Side-chain swaps in a minibinder against a DUF3990 protein

The target is a DUF3990 domain-containing protein from Bacteroidaceae.

Target sequence: MSTLVYHGAADIVRKPLASYGRPDLDFGQGFYVTTLRSQAERWAQIVNLRLLRGTPYLNIYEIDMERIRQVYRCLHFETYNRDWLDFIVHSRKGLKPWQEYDFVEGGIANDRVVDTVESYIAGTMPAEIALGQLAQHQPNNQMCLLNQRLIDECLHFKECLPLSISQKGGKL

Starting minibinder: HVLSPEEDKIENAIRVIVILLKRITEALIAYYEEKAKKANGKERKIYEEIADILDIILMLLQFYHTNNMGGEDQ

In silico complex, binder last:
């Protein structure tokens, strides 16, 4: 059984590469997809704005989660708990906790929670307070595919859709 | 790469500065949106354009340490 997953980008991404990702992202150096179509669409618009070029695209894939869970080293964070917080903080600091895994799934620290995480990292907020704030949020969804063989075997490009360029924020 | 104590302190200062810049930008957006409500004609349009530019700046600040889901790396 396969599931649809989405990747928002400024380009069509038919053959994703894990190696192009940055190593200090929340779940590490890999290719990121989401089950939440609107999240990927919003990200594509944001990337297009930052790059000031091209057309935002929604890239659509089928992912074989059954094969991934059976064959590859998987980590799943169901909430913004202490294990999640420690993992993403270590990754953002360059300690590469993701190197033990091929696939990591969970919420990312985006605009809803990122300031809490950053305040904790900076030492301006103790862990107990940060965890209390994080508990107020339901996680979004991200899947980081860290292993190129996993990508090649389990992630299958279906199509891409061009998205409208956002007019909010003065882009004319 | 484990950061030295000095590098860690610099990174933490940048984190605080980014959070402060987000708060200042949000306050400026609210200020100019309120001024636009009370204005008309060219003055209203100017305030709306200022708020729109500030909204772009806020959006860019919000990407600080946000996970990369985009294809710029592909």
């Amino acid at each position: 059984m396969s599931t649809l997953v989405y990747h928002g980008a400024a380009d069509i991404v038919r053959k994703p590469l894990a190696s192009y990702g940055r190593p200090d992202l929340d779940f590490g150096q890999g290719f990121y997809v989401t089950t939440l179509r609107s999240q990927a669409e919003r990200w594509a618009q944001i990337v297009n704005l930052r790059l000031l070029r091209g057309t935002p695209y929604l890239n659509i894939y089928e992912i074989d989660m059954e094969r991934i869970r059976q064959v590859y080293r998987c980590l799943h964070f169901e909430t913004y708990n202490r294990d999640w917080l420690d993992f993403i903080v270590h990754s953002r600091k360059g300690l590469k906790p993701w190197q033990e895994y091929d696939f990591v799934e969970g919420g990312i620290a985006n605009d809803r929670v990122v300031d809490t995480v950053e305040s904790y990292i900076a030492g301006t907020m103790p862990a107990e307070i940060a965890l209390g704030q994080l508990a107020q949020h339901q996680p979004n969804n991200q899947m980081c595919l860290l292993n190129q063989r996993l990508i090649d075997e389990c992630l299958h490009f279906k199509e891409c859709l061009p998205l409208s360029i956002s007019q909010k924020g003065g882009k004319l | 790469h484990v950061l030295s104590p000095e590098e860690d302190k610099i990174e933490n200062a940048i984190r605080v500065i980014v959070i402060l810049l987000k708060r200042i930008t949000e306050a400026l957006i609210a200020y100019y949106e309120e001024k636009a409500k009370k204005a008309n004609g060219k003055e209203r349009k100017i305030y709306e354009e200022i708020a729109d530019i500030l909204d772009i700046i806020l959006m860019l600040l919000q990407f600080y340490h946000t996970n990369n889901m985009g294809g710029e790396d592909q």

Every structure and binding outcome here comes from prediction, and none has been measured.

1. Q: What happens to binding in the binder's H65Y/N67F/M69L variant? A: It likely drops sharply, so the start remains the working design. Originally, binder H65 rests against target E118, N67 hydrogen-bonds to the backbone of target D26, and M69 nestles against target Q39, W43 and Q142. The variant cannot be placed reliably on the target. Larger rings at 65 and 67 may suit their polar surroundings poorly, but no single swap can be blamed.

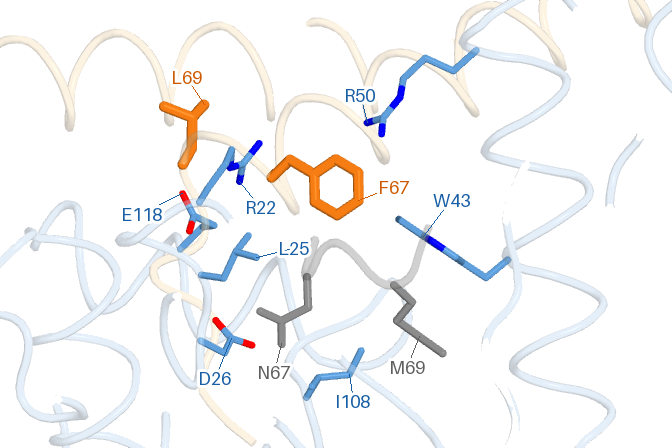
N67F and M69L overlaid on the earlier pose near target D26, W43 and I108, with old side chains gray, new ones orange and target residues blue. Only one of the repeated predictions is pictured each time, with dashes for its possible hydrogen bonds; some don't hold up in repeat predictions, and the text doesn't count them.

2. Q: Does D55Y/M69P gain or lose affinity? A: Neither; predicted affinity is about the same, and the swaps are set aside. On the binder's second helix, Y55 reaches target G170, where aspartate only grazed K168. In the tail, P69 keeps the backbone hydrogen bond to target H7 but trades methionine's packing partners for target Y32.

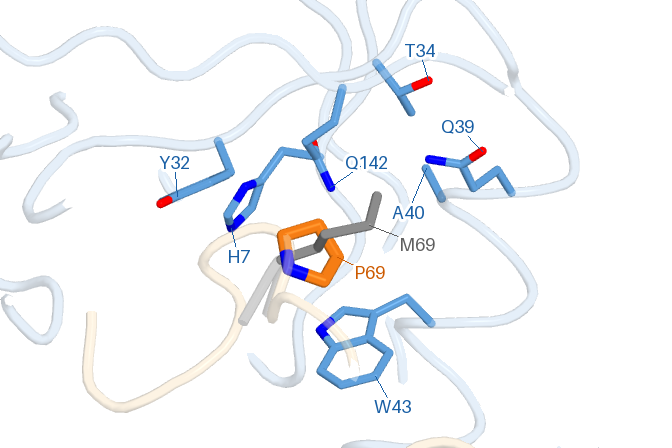
M69P among target H7, Y32, Q39 and W43.

3. Q: Would N67R hurt how the binder sticks? A: No, it should help, and it joins the working design. This tail position gives up target D26 and I108 for a backbone hydrogen bond to target R22 and a salt bridge with target E118. A long, positive side chain plausibly suits that acidic partner. The binder also shifts, bringing its H65 to target D115 and its D8 to target K93, so the benefit may be spread out.

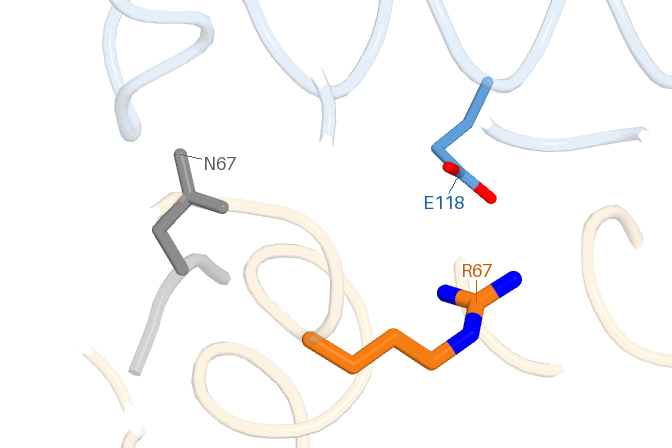
N67R beside target E118, with the old binder overlaid on the new pose.

4. Q: If the binder carried V2T/K22T/T66I, would binding get stronger? A: No, it is expected to weaken. Binder position 2 lets go of target L95, and position 22, on the first helix, loses its salt bridge with target D115. The new I66 meets target W43 as the pose shifts. Short, neutral threonine cannot replace lysine's charge, which may contribute, though the swaps are not tested separately.

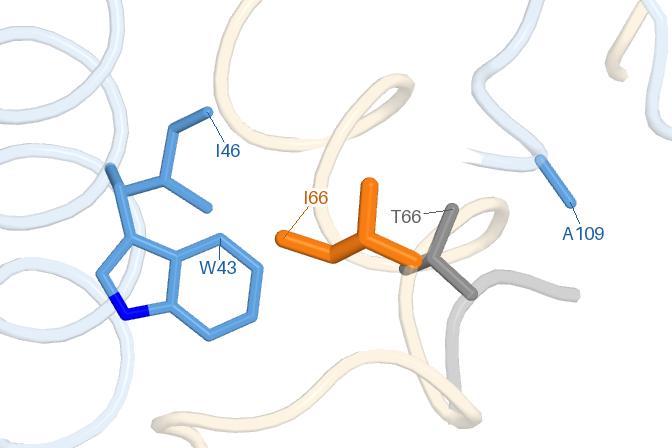
T66I near target W43, I46 and A109.

5. Q: Is the V16H version a better binder than the working design? A: No, it is predicted to be far poorer. V16, on the binder's first helix, only brushes target A122 and T124, yet histidine there leaves no dependable bound arrangement. Perhaps the spot has too little room for a larger, more polar ring.

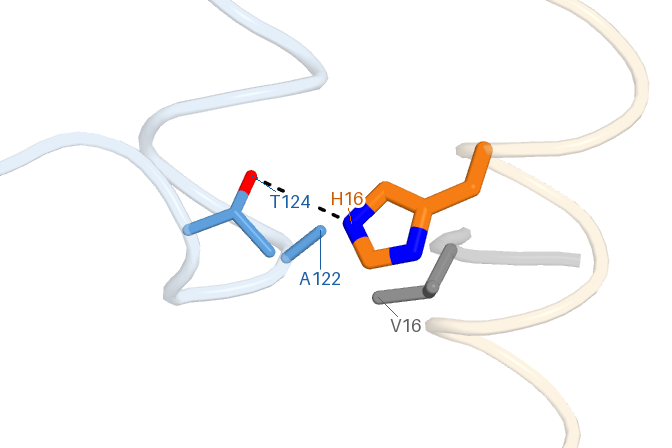
V16H next to target A122 and T124.

6. Q: K22Y: keep or toss, binding-wise? A: Toss; modelled binding worsens. Tyrosine lies against target D111 and hydrogen-bonds to it, but lysine's salt bridge with target D115 is gone. Binder R15 also leaves target I121. New salt bridges form elsewhere without rescuing the variant. Together with the threonine variant, this suggests that a positive charge matters at 22.

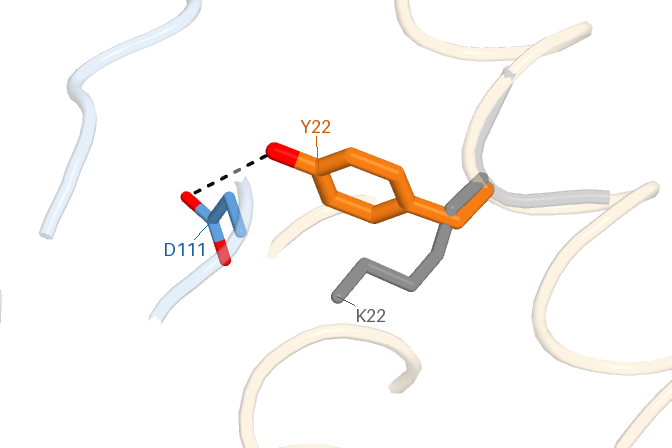
K22Y beside target D111, with the old binder overlaid on the new pose.

7. Q: What happens to binding with I19Q/H65K? A: It likely falls a long way. In the working design, binder I19 sits against target E118 and S119, while H65 touches target V114 and E118 and hydrogen-bonds to D115. The variant has no trustworthy pose to inspect. Losing a greasy side chain on the first helix, adding a charge on the second, or both could be responsible.

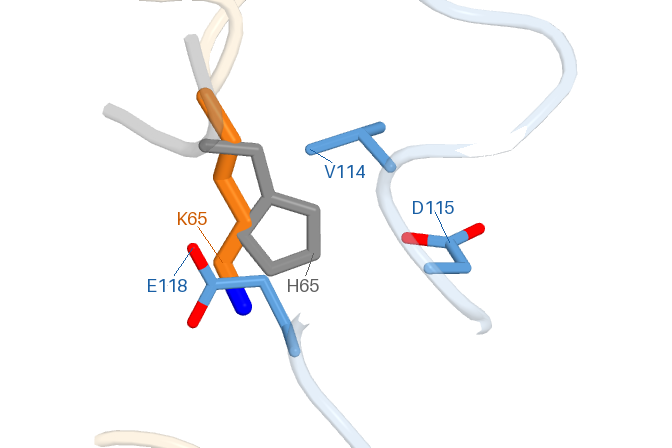
H65K near target V114, D115 and E118.

8. Q: Does H1Y/Q74L gain or lose affinity? A: It loses predicted affinity. Binder position 1 only skims the target either way. At the other end, Q74 lies against target V13, Y20 and F31 and hydrogen-bonds to the L17 backbone. Leucine's side chain cannot make that bond, and it moves to target V47 as the pose shifts. This relocation may explain the loss, though H1Y cannot be excluded.

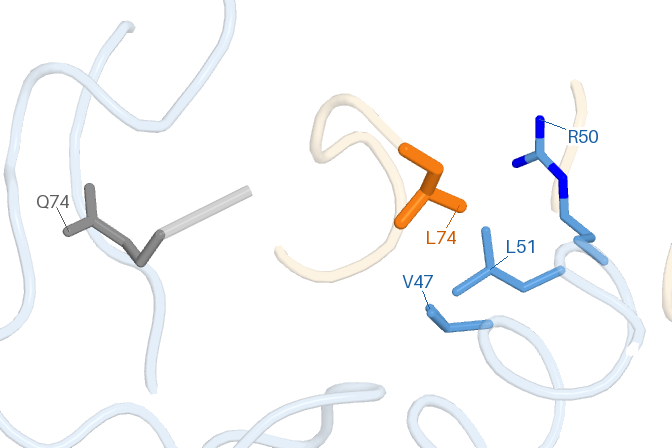
Q74L near target V47, R50 and L51, with the old binder overlaid on the new pose.

9. Q: Would D8E/H65Q hurt the binder's hold? A: No, it should improve it, and both swaps carry forward. At the end of the second helix, Q65 keeps histidine's contact with target V114 and hydrogen bond to D115, but leaves E118. On the first helix, E8 loses aspartate's salt bridge with target K93. The contacts do not explain this gain.

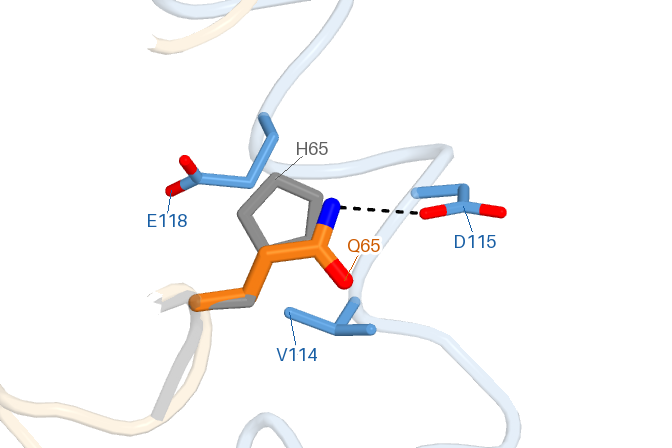
H65Q beside target V114, D115 and E118.

10. Q: With R15Y/K22H/M69W, would binding get stronger? A: No, it is predicted to weaken greatly. The binder's first helix loses its salt bridges from R15 to target E118 and from K22 to target D115, and its I19 comes away from target E118 and S119. In the tail, W69 still lies against target W43 and I108. The loosened helix looks the likelier cause, although no swap is isolated.

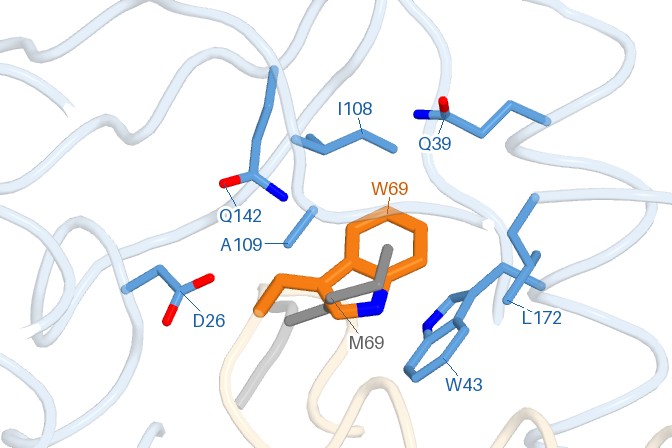
M69W among target Q39, W43, I108 and Q142.

11. Q: Is the D73H version a better binder? A: No, the two are computed to be on par, so D73 stays. This tail aspartate leans on target Y20, whereas histidine only grazes target H7 and Y20. Neither that packing nor the negative charge seems essential.

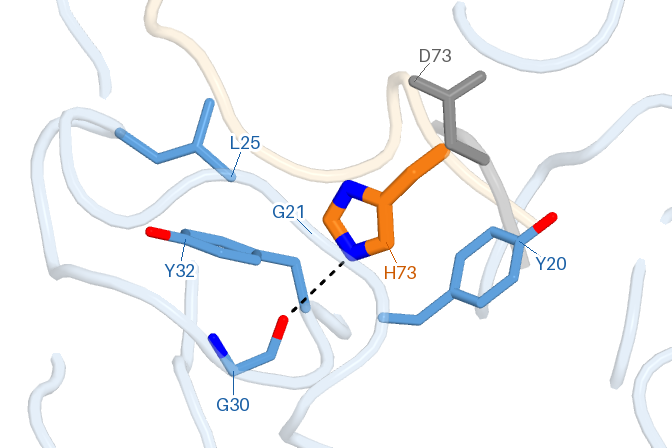
D73H near target Y20, L25 and Y32.

12. Q: Q74R: keep or toss? A: Either; predicted binding hardly changes, and Q74 stays. At the binder's tip, arginine retains target Y20 but gives up V13, F31 and the hydrogen bond to L17. That bond therefore looks dispensable. Staying near target Y20, which leucine did not, may matter more.

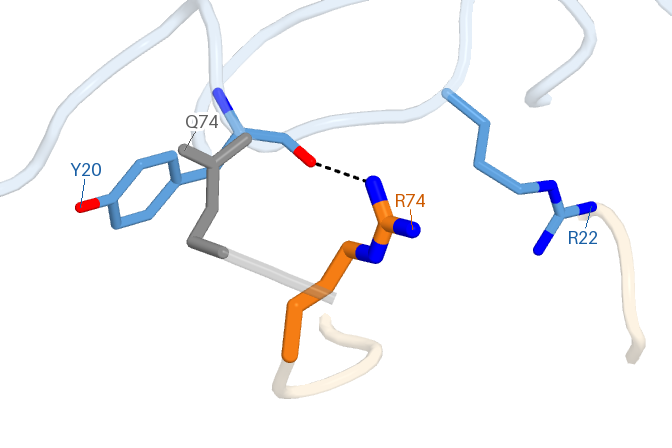
Q74R by target Y20 and R22, with the old binder overlaid on the new pose.

13. Q: What happens to binding with F63E? A: It likely stays put, and the working design keeps F63. On the second helix, phenylalanine covers target I46 and L49. Glutamate still touches I46 and forms a salt bridge with target R50, so charge pairing may make up for the missing ring.

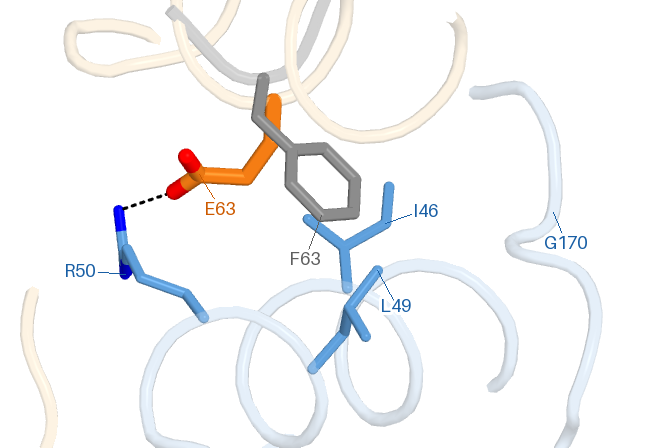
F63E beside target I46, L49 and R50.

14. Q: Does R67K gain or lose affinity? A: Neither; modelled affinity holds, and R67 remains. Both residues bond to target R22 through their backbone, and arginine's earlier salt bridge with target E118 is already absent from the working design. Another long, positive side chain apparently serves equally well.

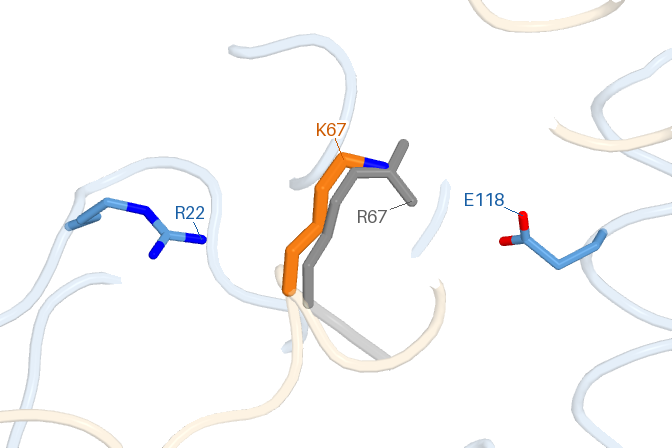
R67K near target R22 and E118.

15. Q: Would M59L hurt how the binder sticks? A: No, it likely has no real effect, and it is not adopted. On the second helix, methionine rests on target L49, while the shorter, branched leucine just brushes L49 and K168. Binder R67 regains its salt bridge with target E118, so the lost packing may be either minor or offset.

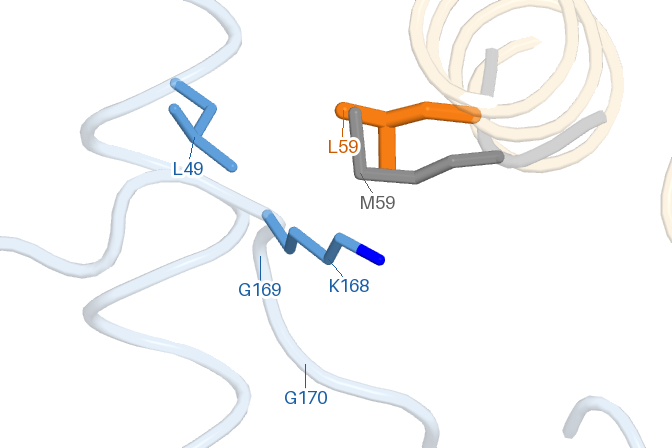
M59L near target L49, K168, G169 and G170.

16. Q: If the binder carried V2M/N68G/M69L, would binding get stronger? A: Yes, it is predicted to, and this becomes the working design. The longer M2 settles onto target L95, which valine was only grazing. G68 surrenders hydrogen bonds to target D24 and D26. L69 keeps target W43 and I108, adds Q39, and bonds through its backbone to Q142. Glycine's flexibility may help the tail seat leucine, but the credit belongs to the set.

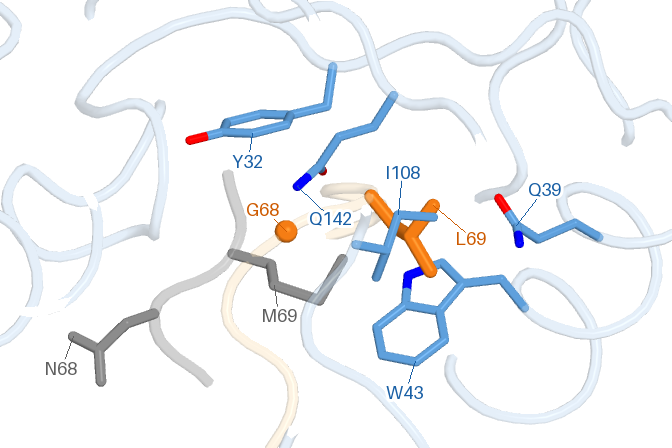
M69L and N68G among target Q39, W43, I108 and Q142, with the old binder overlaid on the new pose.

17. Q: Is the D52N/F63Y/L69M version a better binder? A: No, predictions put it level with the working design, which stands. Binder position 52 scarcely reaches target K168 either way. Y63 covers the same target W43, I46, V47 and R50 as phenylalanine, and M69 occupies leucine's site. These conservative swaps seem to preserve the packing.

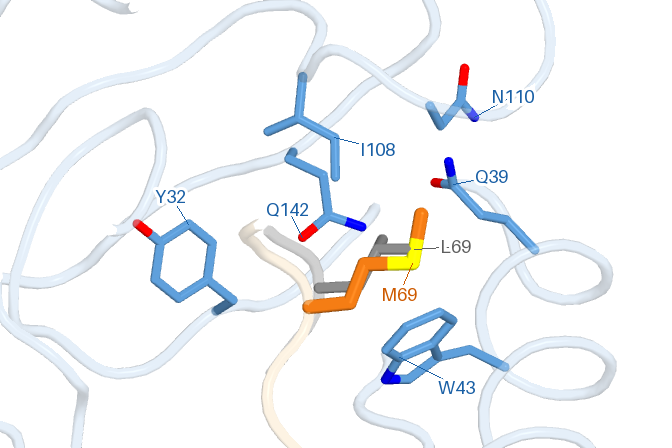
L69M among target Q39, W43, I108 and Q142.

The best design overall is variant 16, which carries V2M/D8E/H65Q/N67R/N68G/M69L. It is predicted to bind far better than the start, and its interface is modelled with confidence.

Final sequence: HMLSPEEEKIENAIRVIVILLKRITEALIAYYEEKAKKANGKERKIYEEIADILDIILMLLQFYQTRGLGGEDQ

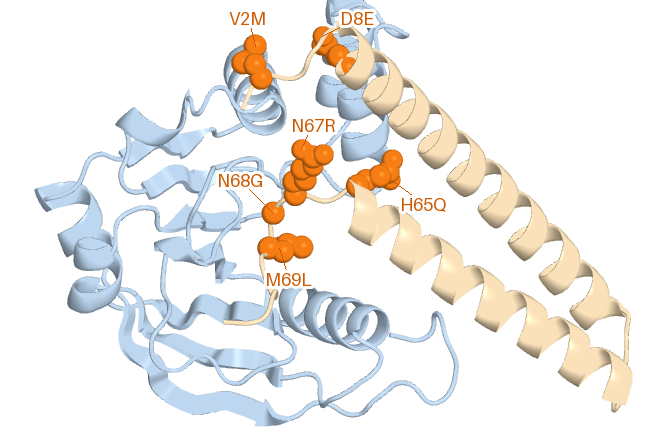
The whole final complex, with the target pale blue, the binder pale orange and side chains that differ from the start as orange spheres.

So what does this target want? Along the binder's first helix, the predictions favor positive side chains facing acidic ones: R15 against target E118, and K22 and R23 against target D115. Between them, they favor a small valine at 16 and a nonpolar isoleucine at 19. The evidence is cleanest for 16 and 22, which were each swapped alone.

Further along, the predictions favor a neutral hydrogen-bonding glutamine at binder position 65 for target D115, and arginine or lysine at 67. Glycine at 68 followed by leucine or methionine suits the patch around target W43 and I108, while methionine at 2 reaches target L95. Of these, only the gain at 67 is traced to a single swap. Binder position 63 accepts either an aromatic ring or a glutamate paired with target R50, and positions 59, 73 and 74 allow some variation.

The predictions argue against histidine at binder position 16 and against removing the charge at 22. More tentatively, since these swaps came in groups, they discourage tyrosine at 15, glutamine at 19, tyrosine or lysine at 65, phenylalanine at 67 and leucine at 74.